Designing a minibinder against a SWIM-type domain protein

The surface this binder covers is a largely nonpolar patch on a SWIM-type domain-containing protein from Geodermatophilaceae. One target helix presents a phenylalanine, an arginine, a leucine and a threonine, while the end of another helix, the loop after it and a nearby strand add mostly leucine and valine. Every structure and outcome here comes from computation, with no binding measured.

Target sequence: MTRESTFAKGRRLLTEGRLNVRSVTAAEIVAVCRGDSAEVYAAGWAPGPGWTCTCPARTTECAHLVALRLVTVVTREHS

Starting binder, 89 residues: SEEEAFEEAMKIINSIVEKAEKGEELSEEEQEKIIEKMKEKVSGLSKKKLKKVYDYLQKVLKDMKEKGSDKDYIELIKILQTLVKNNMN

Computed backbone of the complex, before any changes:
């Protein structure tokens, strides 16, 4: 109950409908994720900065990015 | 090949269904492995094949809900469905 792993939290964010993936292209991934505090964070990927999230954790391993990575694939080819 | 990736994606889904029917426990590590393997297979699929995988996942999800399958398996299928949908763009 109190020791939720980052993976488990990422899954929970997904199952609770908190992640909204706005765009997935070869050039970028753009999403927003509502955290437990009701704050909405911008999460995404781009070639330069890589994976980014505006949440306070300031890490590429936050639960919001875990959630985003579970349901997206970074591709180097265009369809 | 695309056909090979499609067959493997379908095998992954069918394996999940088998595990759910047997009542096997679904560990966090196993979920991670399944998701990563599916990511590999869907990245090689055309939009036509991705739609077929998506439609099959919808059927499986409906069937699991009707049978009262373990919530962890239902959630895994939902995650895979979202993954496939995001790759159809």
């Amino acid at each position: 109950m109190t020791r939720e792993s980052t993976f488990a939290k990422g899954r929970r964010l997904l199952t609770e409908g908190r992640l909204n993936v706005r765009s997935v292209t070869a050039a970028e991934i753009v999403a927003v994720c509502r955290g437990d505090s009701a704050e909405v964070y911008a999460a995404g990927w781009a070639p330069g900065p890589g994976w980014t999230c505006t949440c306070p954790a300031r890490t590429t391993e936050c639960a919001h990015l875990v959630a985003l990575r579970l349901v997206t694939v970074v591709t180097r080819e265009h369809s | 090949s695309e056909e090979e990736a499609f067959e493997e994606a379908m095998k992954i889904i069918n394996s999940i269904v088998e595990k759910a029917e047997k009542g096997e426990e679904l560990s966090e590590e196993e979920q991670e492995k399944i998701i990563e393997k599916m990511k590999e297979k869907v990245s090689g699929l055309s939009k036509k094949k991705l739609k077929k995988v998506y439609d099959y996942l919808q059927k499986v999800l409906k069937d699991m809900k009707e049978k009262g399958s373990d919530k962890d398996y239902i959630e895994l299928i939902k995650i895979l469905q979202t993954l496939v949908k995001n790759n159809m763009n």

The binder begins with helices 2 and 4 against the target. On helix 2, E28, Q31 and E32 gather around target F7, with E28 and Q31 also reaching target R11. Binder I35 rests on target L70, and binder K39 hydrogen-bonds to the backbone of target R69. On helix 4, E75, I79, T82, L83 and N86 form a stripe running from target T15 and R11 to V71, T72, V21 and V24. Each round makes substitutions in the current lead, the best design so far, and is compared with it.

Round 1 tries E28D/V42I/I79R/T82I, and the predicted effect is strongly negative. The variant has no reliable docked arrangement, so only the old contacts can guide us. Binder E28 had a hydrogen bond to target S5 and a salt bridge with R11, which a shorter aspartate may struggle to reach. I79R puts a positive charge where isoleucine lay against target R11, inviting repulsion. Both are plausible causes, but neither is isolated.

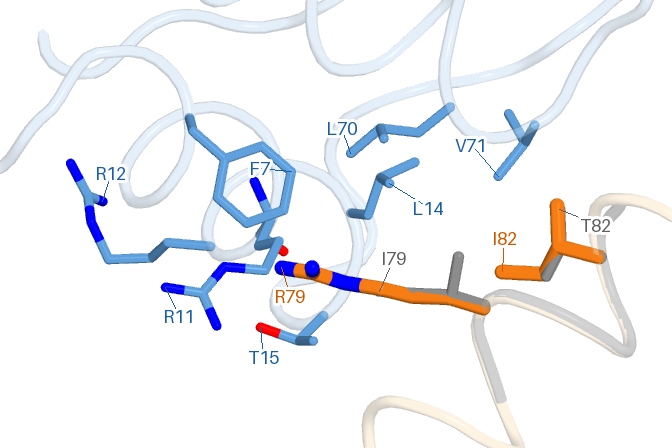
I79R and T82I laid onto the earlier design's pose near target R11, L14 and V71, with old side chains gray, new ones orange and target residues blue. Throughout, dashed lines are the polar contacts of just the one model drawn; some don't hold up in repeat predictions, and the text doesn't count them.

With K39I/K47S/I79Y in round 2, the modelled interaction gets much weaker, and no convincing complex emerges. Isoleucine at binder position 39 cannot donate the side-chain hydrogen bond that lysine made to the target R69 backbone, and tyrosine may be too bulky at 79. Binder K47, on helix 3, had no consistent contact to lose.

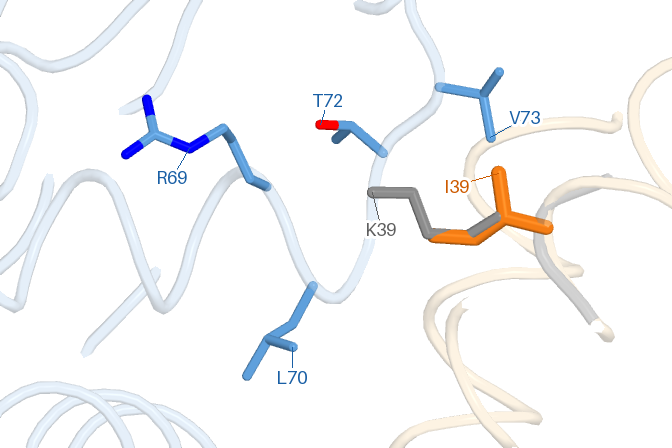
K39I laid onto the earlier design's pose, beside target R69, L70 and V73.

Round 3 makes E28N/Q31N/K39S, with a large negative predicted effect. The binder's placement becomes uncertain. All three new side chains are polar, but shorter than those that bonded to target S5, R11 and R69. A hydrogen bond needs the right distance as well as the right chemistry, so lost reach is a reasonable explanation.

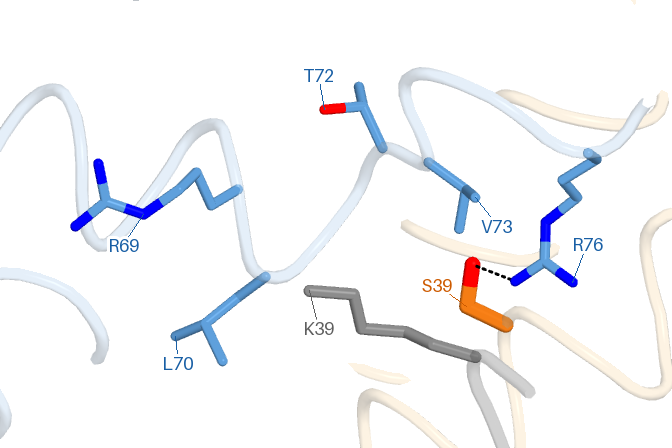
K39S with target R69, L70, T72 and V73.

For I79M/L83V/N87W in round 4, the modelled interaction is far weaker, again without a trustworthy pose. These helix 4 substitutions alter the side chains that lay on target R11 and on V71 and T72, and put a large ring where asparagine only grazed target V73. This round alone cannot separate them.

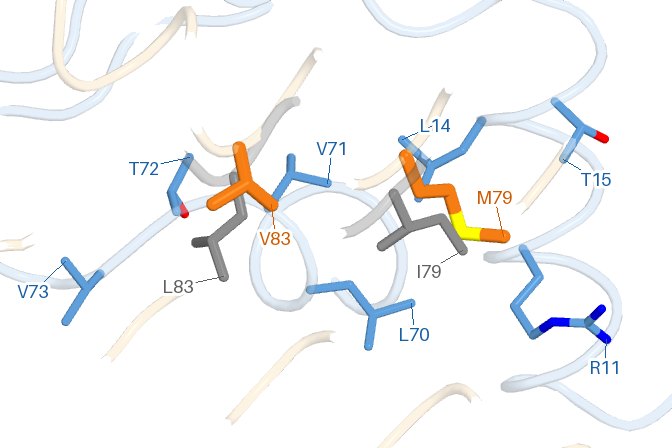
I79M and L83V among target R11, L14, V71 and T72.

Round 5 tests L83V by itself, and the predicted effect is sharply negative. Binder L83 nestled against target V71 and T72, whereas the valine variant finds no dependable fit. Valine is also hydrophobic, but it is shorter and less favorable in a helix, so it probably leaves this space underfilled. L83V could account for round 4 on its own, which leaves I79M and N87W unjudged.

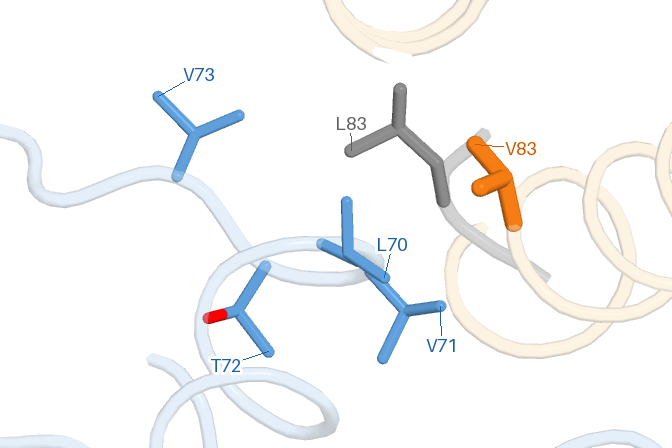
L83V next to target L70, V71, T72 and V73.

In round 6, E75D makes the modelled interaction stronger. Near the start of binder helix 4, aspartate sits against target T15 just as glutamate did, so the contacts do not explain the gain. A shorter, less mobile acid may simply fit this edge better. E75D is carried into the current lead.

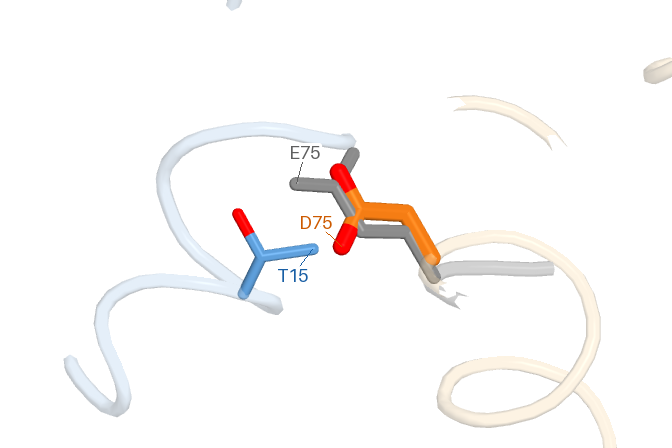
E75D beside target T15.

Round 7 introduces K78M, and the predicted effect is about neutral. The lysine on binder helix 4 had no lasting target contact, and methionine only brushes target T15, presumably burying too little surface to matter. The current lead keeps K78.

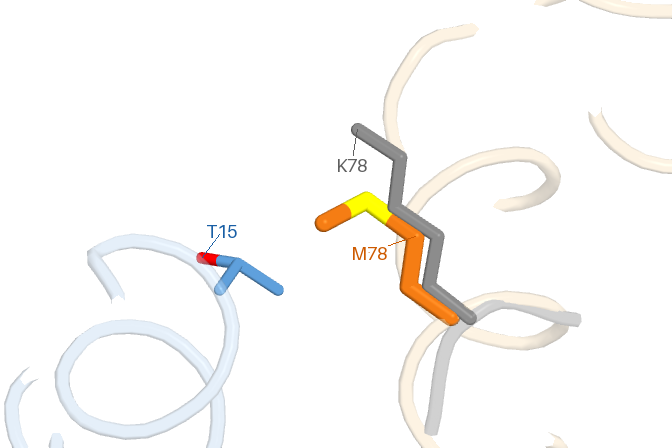
K78M near target T15.

Round 8 combines E40L/D70S/I79V/T82L, with a positive predicted effect. Binder positions 40, on helix 2, and 70, in a loop, stay clear of the target. Position 79, which lay against target R11 and L14 in the current lead, keeps only L14 as valine. Leucine at 82 retains threonine's contact with target V71 and extends to L14. Bridging these nonpolar residues with leucine is an attractive explanation, although no substitution can take sole credit. All four are carried forward.

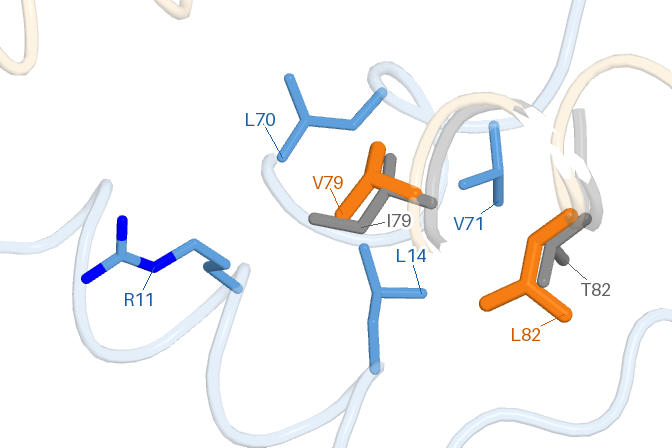
I79V and T82L with target R11, L14, L70 and V71.

After K37R/M38E/M64L in round 9, the modelled interaction is essentially unchanged. These positions on binder helices 2 and 3 make no regular contact with the target before or after. Binder S43 comes to rest on target V73, without evident benefit, and the current lead stays.

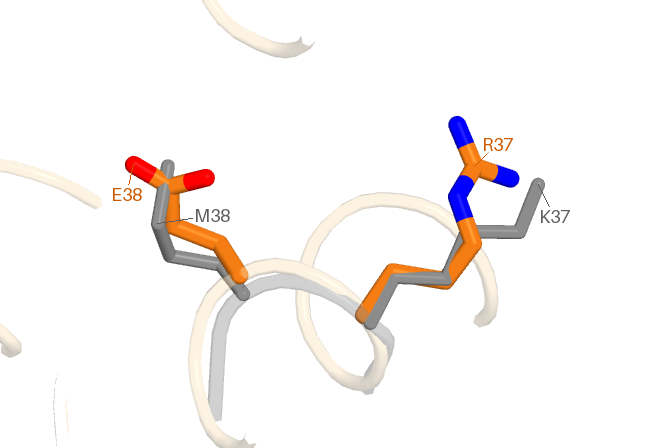
K37R and M38E, with no target residue close enough to be drawn.

Round 10 brings E4R/E32M/N87Q, and the modelled interaction gets stronger. Binder position 4, on helix 1, is away from the interface. Methionine at 32 lies on target F7 as glutamate did, but offers the ring a flexible, nonpolar partner in place of a charge. The longer glutamine at 87 turns a glancing touch on target V73 into proper packing, and binder K39 now also leans on target L70. Any of these could contribute, and all three substitutions join the current lead.

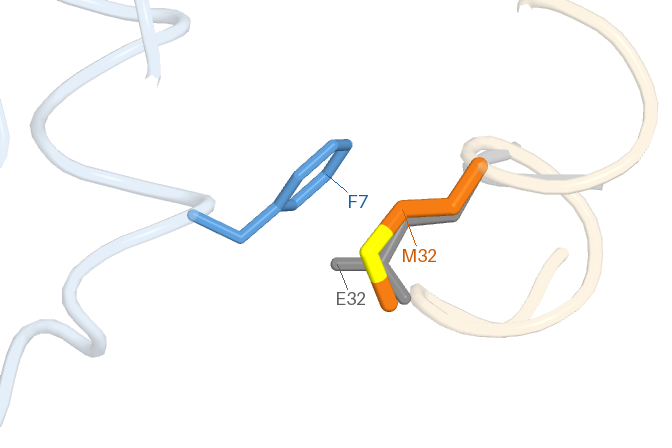
E32M beside target F7.

The predicted effect of I35L/K39L/D72E/N86H in round 11 is strongly negative. No well-defined complex remains. In the current lead, binder I35 covers target L70, D72 forms a salt bridge with target R11, and N86 touches target V21 while hydrogen-bonding to the V71 backbone. K39L removes the donor to the target R69 backbone, and N86H may disturb the bond to V71. Losing such anchors could explain the result, but the blame cannot be apportioned.

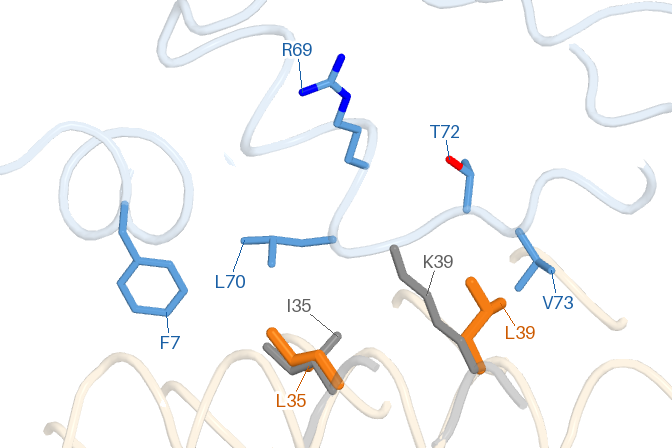
K39L and I35L laid onto the earlier design's pose, near target F7, R69, L70 and V73.

Round 12 tries Y56H/Q58N/D63L, which has no appreciable predicted effect. All three lie on binder helix 3, and neither the old nor the new side chains engage the target. The current lead is retained.

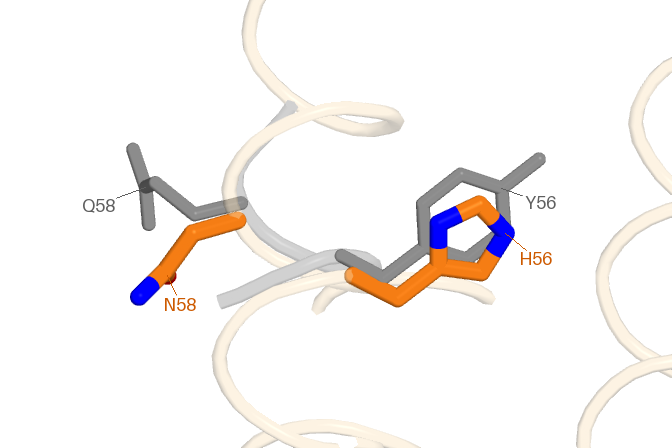
Y56H and Q58N, with no target residue near enough to be shown.

With E28I/D72E/Q87L in round 13, the modelled interaction gets weaker. Binder E72 preserves the salt bridge with target R11, and L87 still meets target V73. Isoleucine at 28 stays on target F7 but gives up the hydrogen bond to S5. That is the clearest loss and a likely contributor, though it is not tested alone. The variant is set aside.

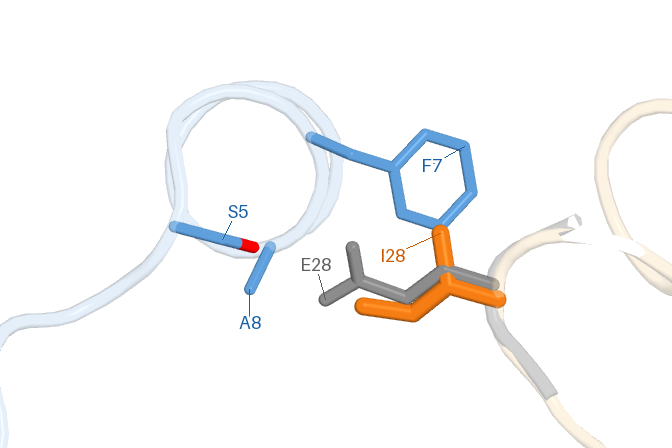
E28I with target S5, F7 and A8.

Round 14 makes K78Y/L82F/Q87R, and the predicted effect is negative. Binder Y78 gains a hydrogen bond to the target L14 backbone and lies on L14 and T15. F82 adds target V21 to its neighbors, and R87 stays on target V73. However, binder V79 loses target L14, and binder L83 loses target T72. The larger rings may displace helix 4, showing how new contacts can come at the expense of existing ones. The current lead stands.

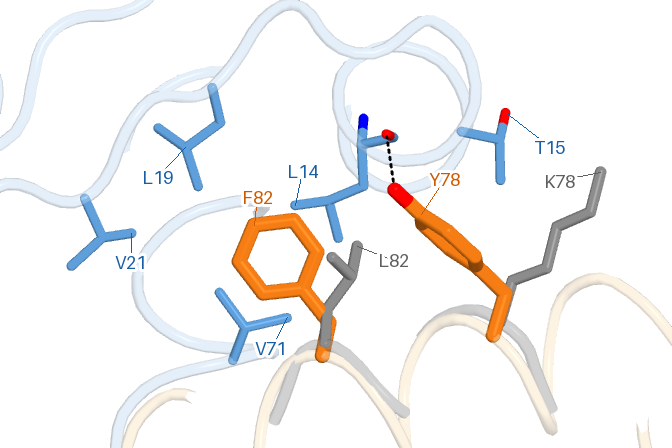
L82F and K78Y among target L14, T15, V21 and V71.

Under Q31W/K39M/D72W/K78Y in round 15, the modelled interaction gets much weaker, and the binder cannot be placed with confidence. The tryptophans replace binder Q31 and D72, the hydrogen-bond and salt-bridge partners of target R11. Methionine at 39 resembles lysine in shape but lacks the amine that bonded to the target R69 backbone. Trading these polar links for bulk probably matters more than K78Y, which was compatible with a docked complex in round 14.

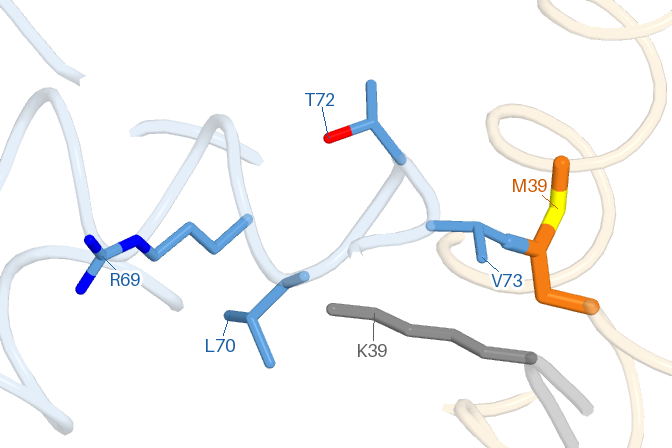
K39M beside target R69, L70 and V73.

Round 16 tests G44K, and the predicted effect is negligible. This binder loop position has no sustained target contact as either glycine or lysine, so the current lead is unchanged.

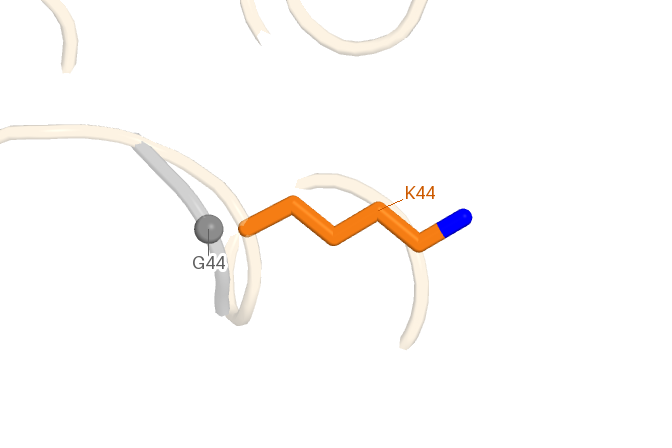
G44K, with no target residue within drawing range.

The best design overall is the one from round 10, carrying E4R/E32M/E40L/D70S/E75D/I79V/T82L/N87Q. Its modelled interaction is far stronger than that of the starting binder, and its interface is predicted with confidence.

Final binder: SEERAFEEAMKIINSIVEKAEKGEELSEEEQMKIIEKMKLKVSGLSKKKLKKVYDYLQKVLKDMKEKGSSKDYIDLIKVLQLLVKNQMN

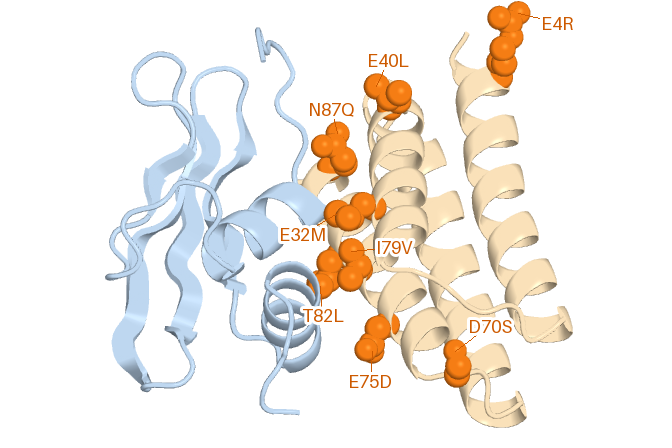
The whole final complex, with the target pale blue, the binder pale orange and side chains that differ from the start as orange spheres.

Against this target, the predictions favor a nonpolar core of moderately sized side chains on binder helices 2 and 4. M32 covers target F7, I35 covers L70, V79 and L82 meet L14, and L82 and L83 flank V71. The evidence is firmest for leucine at 83, where valine alone causes a large predicted loss.

Around that core, the predictions favor polar side chains with the right reach: binder E28 to target S5, Q31 and the acidic D72 to target R11, K39 to the target R69 backbone, and N86 to the target V71 backbone. Every variant replacing K39 fares far worse in the models, although each carries other substitutions. At the edges, the short acid D75 is favored beside target T15 and R11, and Q87 accompanies a predicted gain beside target V73.

The predictions argue against shortening binder L83 and, more tentatively, against arginine or tyrosine at 79, large rings at 78 and 82 together, and shortening E28, Q31 or K39 or making them nonpolar. Rounds that change only positions away from the interface make little predicted difference.